The nanobody covered a mostly helical surface on a carrier domain-containing protein from a Bacteroidota bacterium, where exposed aromatic and aliphatic side chains lay among acidic ones. All structures and binding effects described here were computed, and none was measured in a laboratory.

Target sequence: MSDKLKIEEALFAYVKENTYKETDSLTADTMLFVEGIFDSMGFALLLDHLEEAFGVSPDDDDLVEENFESINAIVAFIEKKRLSDS

Starting nanobody: QVKLEESGGGLVQAGRSLRLSCAASEHNVKILNMGWFRQAPGKERESVAVIMVVSGQTSYADSVKGRFTISRDNAKKTLYLQMNSLKPEDTAVYYCAAQLVRSREFDSWGQGTQVTVSS

Computed backbone of the complex, before any changes:
């Protein structure tokens, strides 16, 4: 519960700091790639950030849109990977 | 390191269609982008179409927009290029390529498949 909120808050801060797009309308459901918040370089950097900040390194099978399309998706993915990696 | 194998090339009359396939045969690699490139004799290799694996977002060379469609079957890890309304200018060797997450450029290439469009 509070861990989920801390992850979400950290991802909001990361996304706001690592995009050229305006983020005033950013929500946890914003479609990060469709809205142009991230491109392929932004995704590669996001993966580095997930490992550095949350200790999560996605596997090849994890690289699907539903895991990364929004902040909500990434939070759920981080929580899922932490459970399976523990 | 991704091993890529193209198929589906051949000789086809102008105005007809052809579908290229590219099978990726490897395990535990993180693919960022996949794409189709082509090289005509005496010319530099050029990007034709690229798809970002995680998002499905695509980009196309201006010369093929509206005629070619790139797609990927994530379950089969197979890349496709549907080529409609083919022109003699589309004649080239077509290469499947992949860019791994840890690479900043396309670094895995297939052997190429010849597409020849006759008038």
């Amino acid at each position: 519960m509070s861990d989920k909120l801390k992850i979400e808050e950290a991802l909001f801060a990361y996304v706001k700091e690592n995009t050229y797009k305006e983020t005033d309308s950013l929500t946890a459901d914003t479609m990060l790639f469709v809205e142009g918040i991230f491109d392929s370089m932004g995704f590669a950097l996001l993966l580095d950030h997930l490992e550095e900040a949350f200790g999560v390194s996605p596997d090849d099978d994890d690289l699907v849109e539903e895991n990364f399309e929004s902040i909500n998706a990434i939070v759920a993915f981080i929580e899922k990977k932490r459970l399976s990696d523990s | 390191q991704v091993k890529l194998e193209e198929s589906g090339g051949g000789l086809v009359q102008a105005g007809r269609s052809l579908r290229l396939s590219c099978a990726a045969s490897e395990h535990n690699v993180k693919i960022l982008n996949m794409g189709w490139f082509r090289q005509a004799p005496g010319k530099e290799r050029e990007s034709v179409a690229v798809i970002m694996v995680v998002s499905g977002q695509t980009s196309y060379a201006d010369s093929v927009k509206g005629r070619f469609t790139i797609s990927r079957d994530n379950a089969k890890k197979t890349l496709y290029l549907q080529m409609n309304s083919l022109k003699p200018e589309d004649t080239a060797v077509y290469y499947c390529a992949a860019q791994l997450v840890r690479s900043r450029e396309f670094d895995s290439w297939g052997q190429g498949t010849q597409v020849t469009v006759s008038s």

Residues are numbered sequentially along each chain, without an antibody numbering scheme. In the starting model, the binder's CDR2 lay against the target's F33, F43 and F68, CDR1 reached target S40 and L63, and CDR3 touched target L47. Framework K77 formed salt bridges with target D60 and D61. Each variant was made from the template, meaning the best design so far, and compared with it. Substitutions always refer to the binder.

For the V29P + V53L variant, predicted affinity declined. V29 in CDR1 had only grazed target D60, and V53 in CDR2 had grazed target L63. The variant could not be placed reliably on the target, so its new contacts were unknown. Proline restricts the backbone and may have disturbed CDR1.

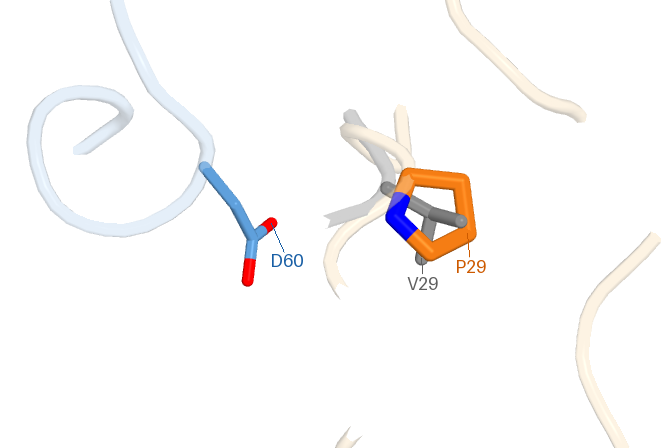
V29P near target D60, overlaid on the template's pose, with the old side chain gray, the new one orange and the target blue. The close-ups each come from a single predicted structure, whose polar contacts are dashed; some don't hold up in repeat predictions, and the text doesn't count them.

Comparing M52L + Q57R with the template gave a negative computed outcome for binding. In CDR2, M52 had rested on target F33, D39, S40 and F43, while Q57 lay against target F33 and hydrogen-bonded to its backbone. No dependable pose emerged. Branched leucine may have fitted less well than methionine, or arginine may have failed to replace the amide's bond.

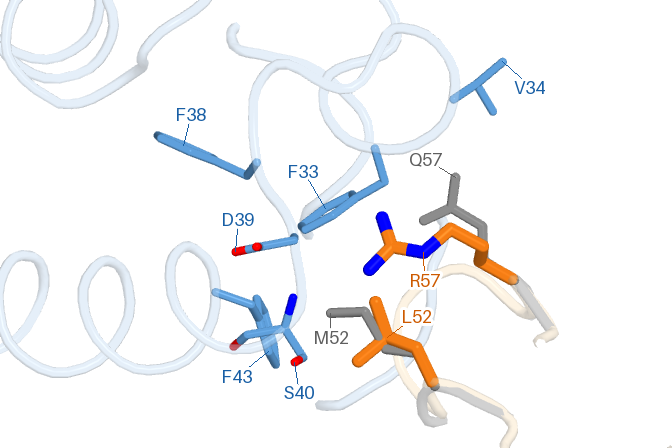
M52L + Q57R, overlaid on the template's pose, near target F33, D39, S40 and F43.

With V54R + Q57I, modelled affinity fell. V54 in CDR2 had nestled against target F43, V64 and F68, with a backbone hydrogen bond to target E65. The new pose was uncertain, but arginine would bring charge into an oily patch, and isoleucine has no side-chain group to bond with the target's F33 backbone.

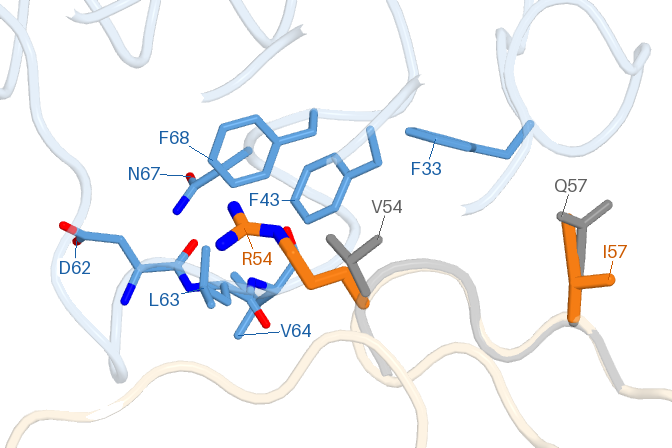
V54R + Q57I, overlaid on the template's pose, near target F33, F43, V64 and F68.

In a word, the prediction for I31M + R104N was worse. I31 in CDR1 had brushed target D60 and L63, and R104 in CDR3 had no stable contact. The variant lacked a convincing pose, and such sparse contacts did not explain the decline.

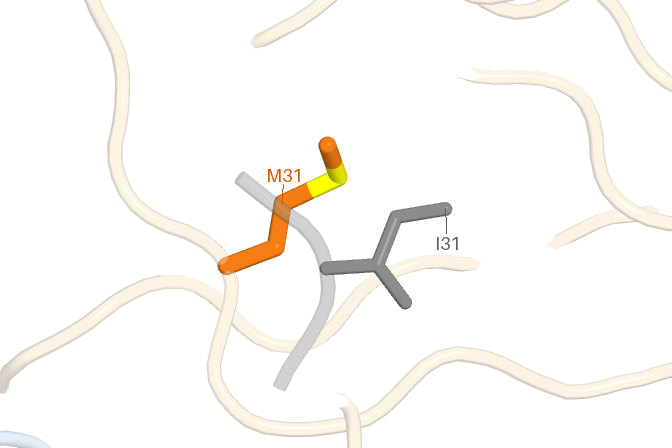
I31M, with no target residue close enough to be drawn.

In this binder, V54F + S55K reduced predicted binding. V54 had occupied the patch around target F43, and its CDR2 neighbor S55 had touched target F33. Both replacements were much larger and might have crowded the loop, although the model was too uncertain to show this.

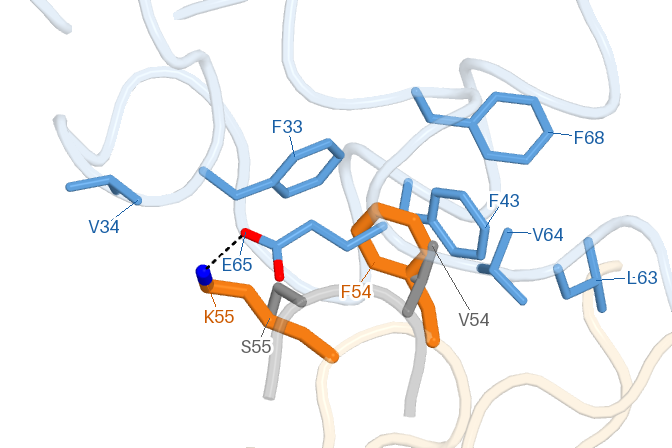
V54F + S55K beside target F33, F43, V64 and F68.

For N33K + V54D, binding was expected to be weaker than the template's. N33 in CDR1 had made only glancing contact with target S40, and the variant found no clear placement. Aspartate at binder position 54 would have faced hydrophobic side chains and the like charge of target E65, a plausible penalty.

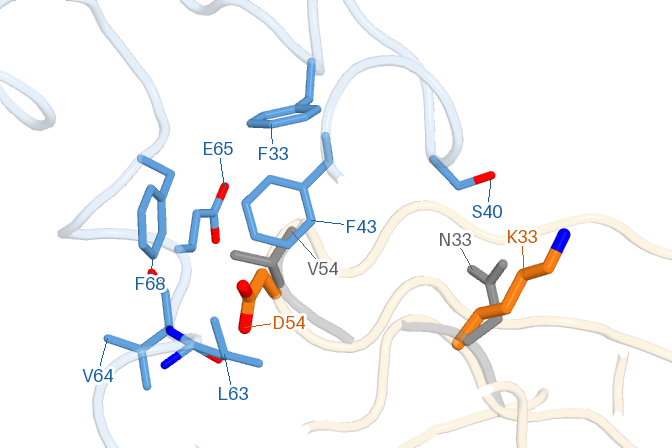
N33K + V54D, overlaid on the template's pose, near target S40, F43 and E65.

The M52A + V101I variant declined in computed affinity. M52 had spanned target F33 and F43, and V101 in CDR3 had leaned on target L47. The new contacts could not be established. Isoleucine added just one carbon, whereas alanine removed most of a packing side chain, making it the likelier culprit.

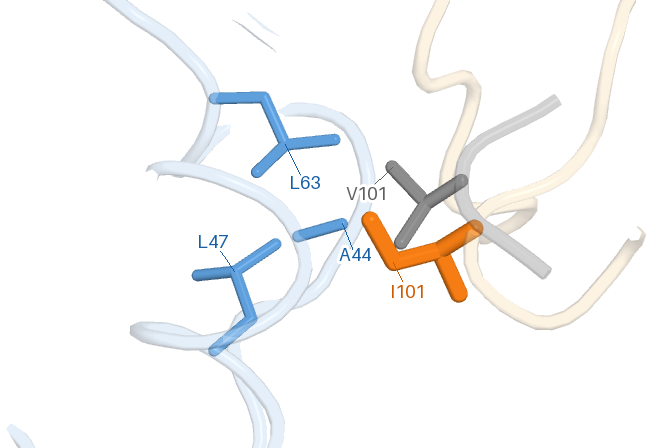
V101I beside target A44, L47 and L63.

Set against the template, I31T + R104Q came out negative for predicted binding. No trustworthy pose was found, and neither original residue had gripped the target. Threonine might have weakened packing within CDR1, and glutamine removed a positive charge from the binder of an acidic target, but both explanations were speculative.

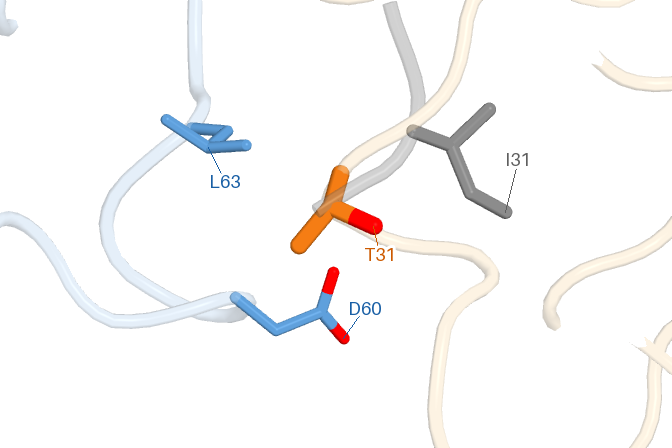
I31T, overlaid on the template's pose, near target D60 and L63.

When I31T + V54D modified the binder, its predicted affinity fell. The pose was again unresolved. Both substitutions made hydrophobic residues polar, one at the margin near target L63 and one against target F43 and V64, where stripping water from aspartate would presumably be costly.

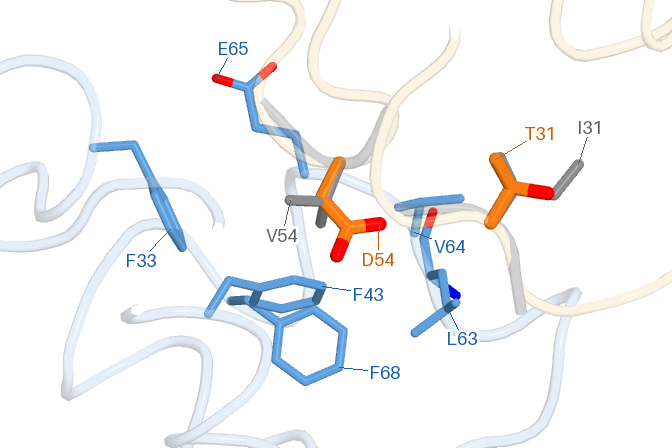
I31T + V54D, overlaid on the template's pose, near target F43, L63, V64 and E65.

The computed verdict on N28W + L32G was worse. In CDR1, N28 had skimmed target D60 and L32 had packed against target S40. The variant had no reliable pose. Glycine removed that packing side chain and may have loosened the loop, while tryptophan added bulk beside an acidic edge.

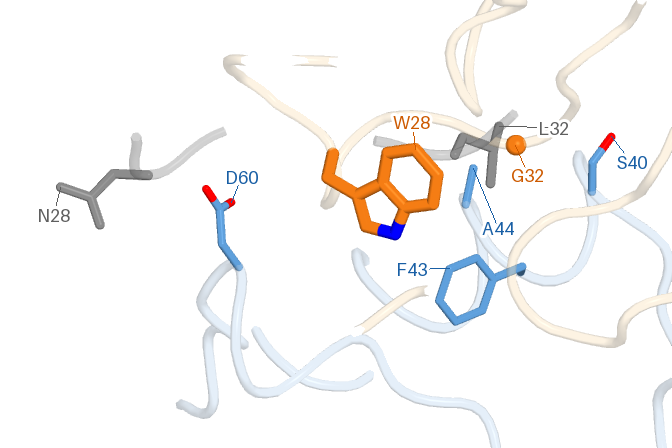
N28W + L32G near target S40, F43, A44 and D60.

The pair V54L + S55T boosted predicted binding greatly. L54 kept valine's contacts with target F43, V64 and F68, reached target F33 and L63, and packed against target E65 in place of the backbone bond. T55 retained target F33 and also touched E65. The extra carbon on each side chain probably filled the patch better, outweighing the loss of binder K77's salt bridge to target D61. This variant became the template.

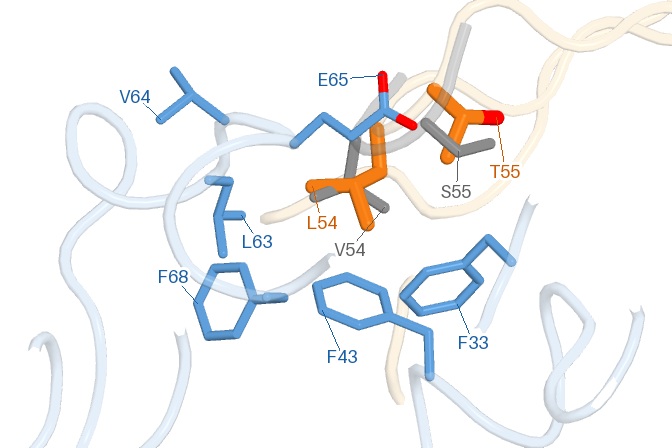
V54L + S55T against target F33, F43, L63, V64, E65 and F68.

For M52F + Q99A, expected binding was far stronger than the template's. M52 had by now been touching target F33, S40 and F43, and F52 added target D39, its rigid ring plausibly suiting the aromatic neighbors. Position 99 in CDR3 had no steady contact before or after. Elsewhere, binder R104 settled onto target M41 and A44 and formed a salt bridge with target D48, while binder L54 lost target F68. Alanine may have let CDR3 shift, so the credit could not be divided. Both substitutions were carried forward.

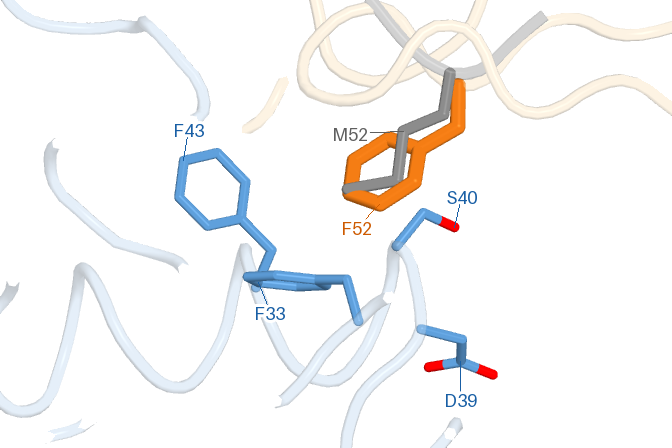
M52F against target F33, D39, S40 and F43.

For the F52A + V101L variant, modelled affinity dropped sharply, and no credible pose remained. Alanine gave up the ring that had covered target F33, D39, S40 and F43, probably leaving a gap. V101 had touched target L47, and enlarging it may also have contributed.

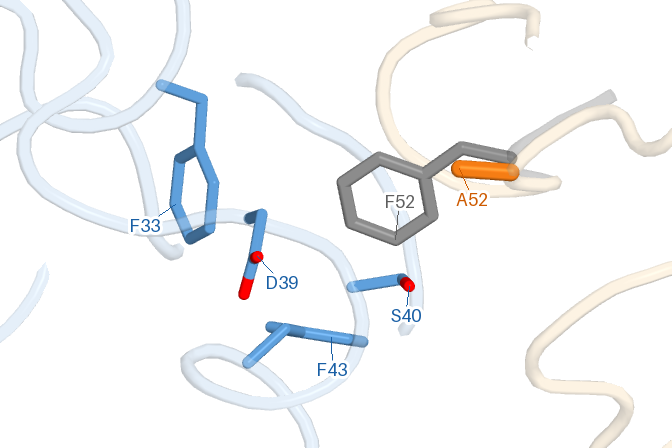
F52A beside target F33, D39, S40 and F43.

Computing L54V + T55N against the template gave a strongly negative outcome for binding. V54 held target F43, V64 and E65 but fell short of F33 and L63. N55 kept target E65 but also lost F33, and binder F52 lost target D39. Thinner coverage of the target's F33 ring was a likely cause.

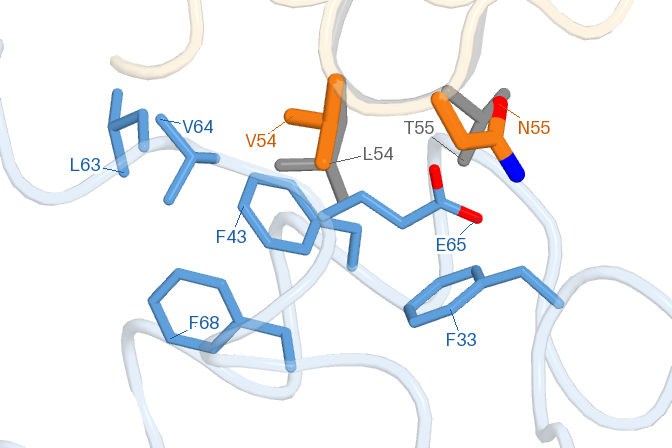
L54V + T55N near target F33, F43, L63, V64 and E65.

Through K30Q + R104K, predicted affinity rose. Like lysine, Q30 in CDR1 hydrogen-bonded to the target's P58 backbone and touched target L63, but it added a hydrogen bond to target D60. K104 preserved the salt bridge to target D48 and the contacts with target M41 and A44, and reached L45, perhaps because its slimmer tip fitted along the helix. Binder L32 also gained target F43. The pair entered the template together.

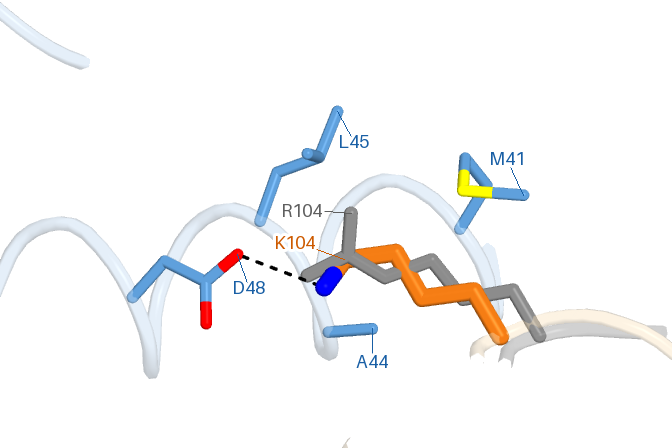
R104K against target M41, A44, L45 and D48.

Summed up in a word, V29L + L32M was predicted to be worse. L32 had packed against target S40, F43 and A44, whereas M32 made no lasting contact. L29 lost valine's faint touch on target D60, and binder Q30 lost its bond to that aspartate. CDR1 appeared to sit less snugly, possibly because methionine is more flexible than leucine.

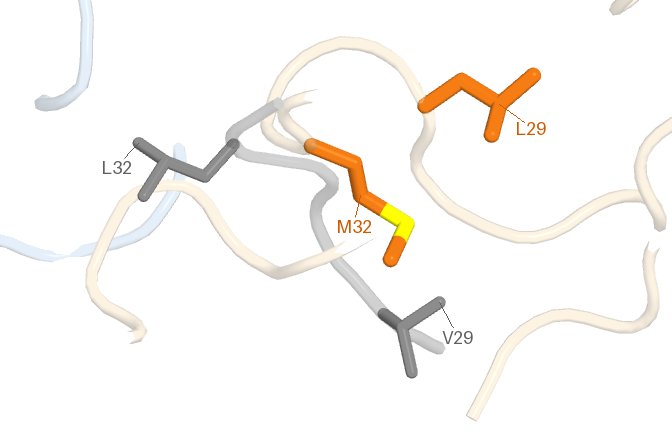
V29L + L32M, with the template overlaid on the new pose and no target residue close enough to be drawn.

In this binder, L54V + Q57E greatly reduced computed binding. V54 kept target F43, L63, V64 and E65 but again lost F33. Glutamate lacks glutamine's hydrogen-donating amide, and E57 lost the bond to the target's F33 backbone while adding negative charge near an acidic protein. Binder Q30's bond to target D60 also disappeared.

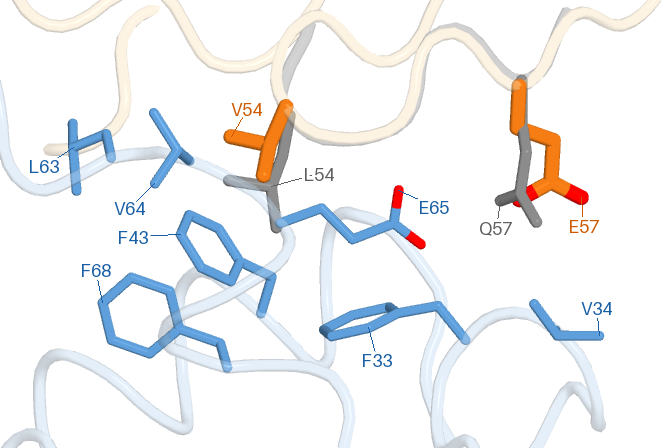
L54V + Q57E near target F33, F43, L63, V64 and E65.

For N33R + L54F, binding was expected to be far weaker than the template's. Binder N33 had been hydrogen-bonded to target S40, which R33 merely rested against. F54 kept most of leucine's contacts but traded target L63 for F68, and binder T55 lost target E65. The lost bond, an oversized ring or both could have been responsible.

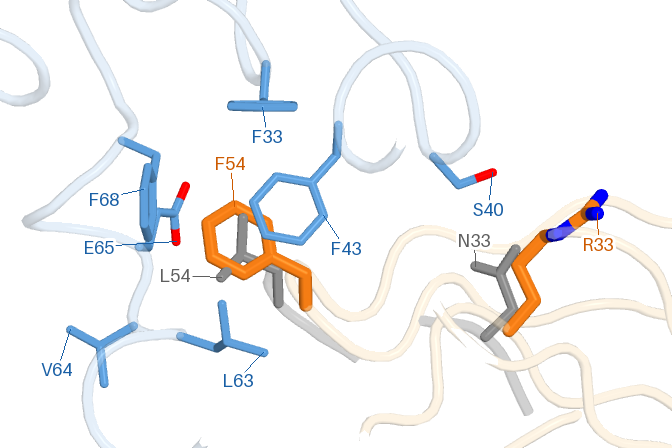
N33R + L54F beside target F33, S40, F43, L63, E65 and F68.

The best design overall carried K30Q + M52F + V54L + S55T + Q99A + R104K. It had a confidently modelled interface and was predicted to bind far better than the starting nanobody.

Final nanobody: QVKLEESGGGLVQAGRSLRLSCAASEHNVQILNMGWFRQAPGKERESVAVIFVLTGQTSYADSVKGRFTISRDNAKKTLYLQMNSLKPEDTAVYYCAAALVRSKEFDSWGQGTQVTVSS

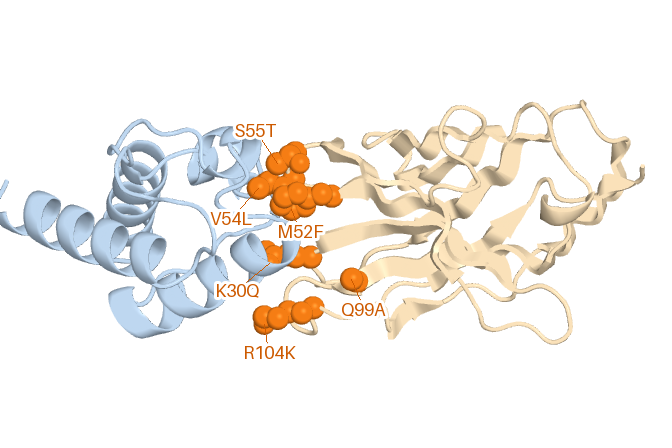
The final complex, with the target pale blue, the binder pale orange and the side chains that differ from the start as orange spheres.

Because substitutions came in pairs, individual preferences remained inferences. The predictions favored hydrophobic coverage of the target's F33 and F43 by CDR2, with an aromatic ring at binder position 52, leucine at 54 and a compact threonine at 55. Binder L32 extended that packing toward target A44. Around this center, they favored neutral amides at binder positions 30, 33 and 57, bonding respectively to target P58 and D60, S40, and the F33 backbone. They also favored a positive side chain at binder position 104 opposite target D48, with lysine there and alanine at 99 in the best design.

The changes to avoid, by these predictions, were shrinking binder position 52, making 54 charged, aromatic or shorter than leucine, replacing L32 with glycine or methionine, and exchanging the amides at 33 and 57 for charged residues.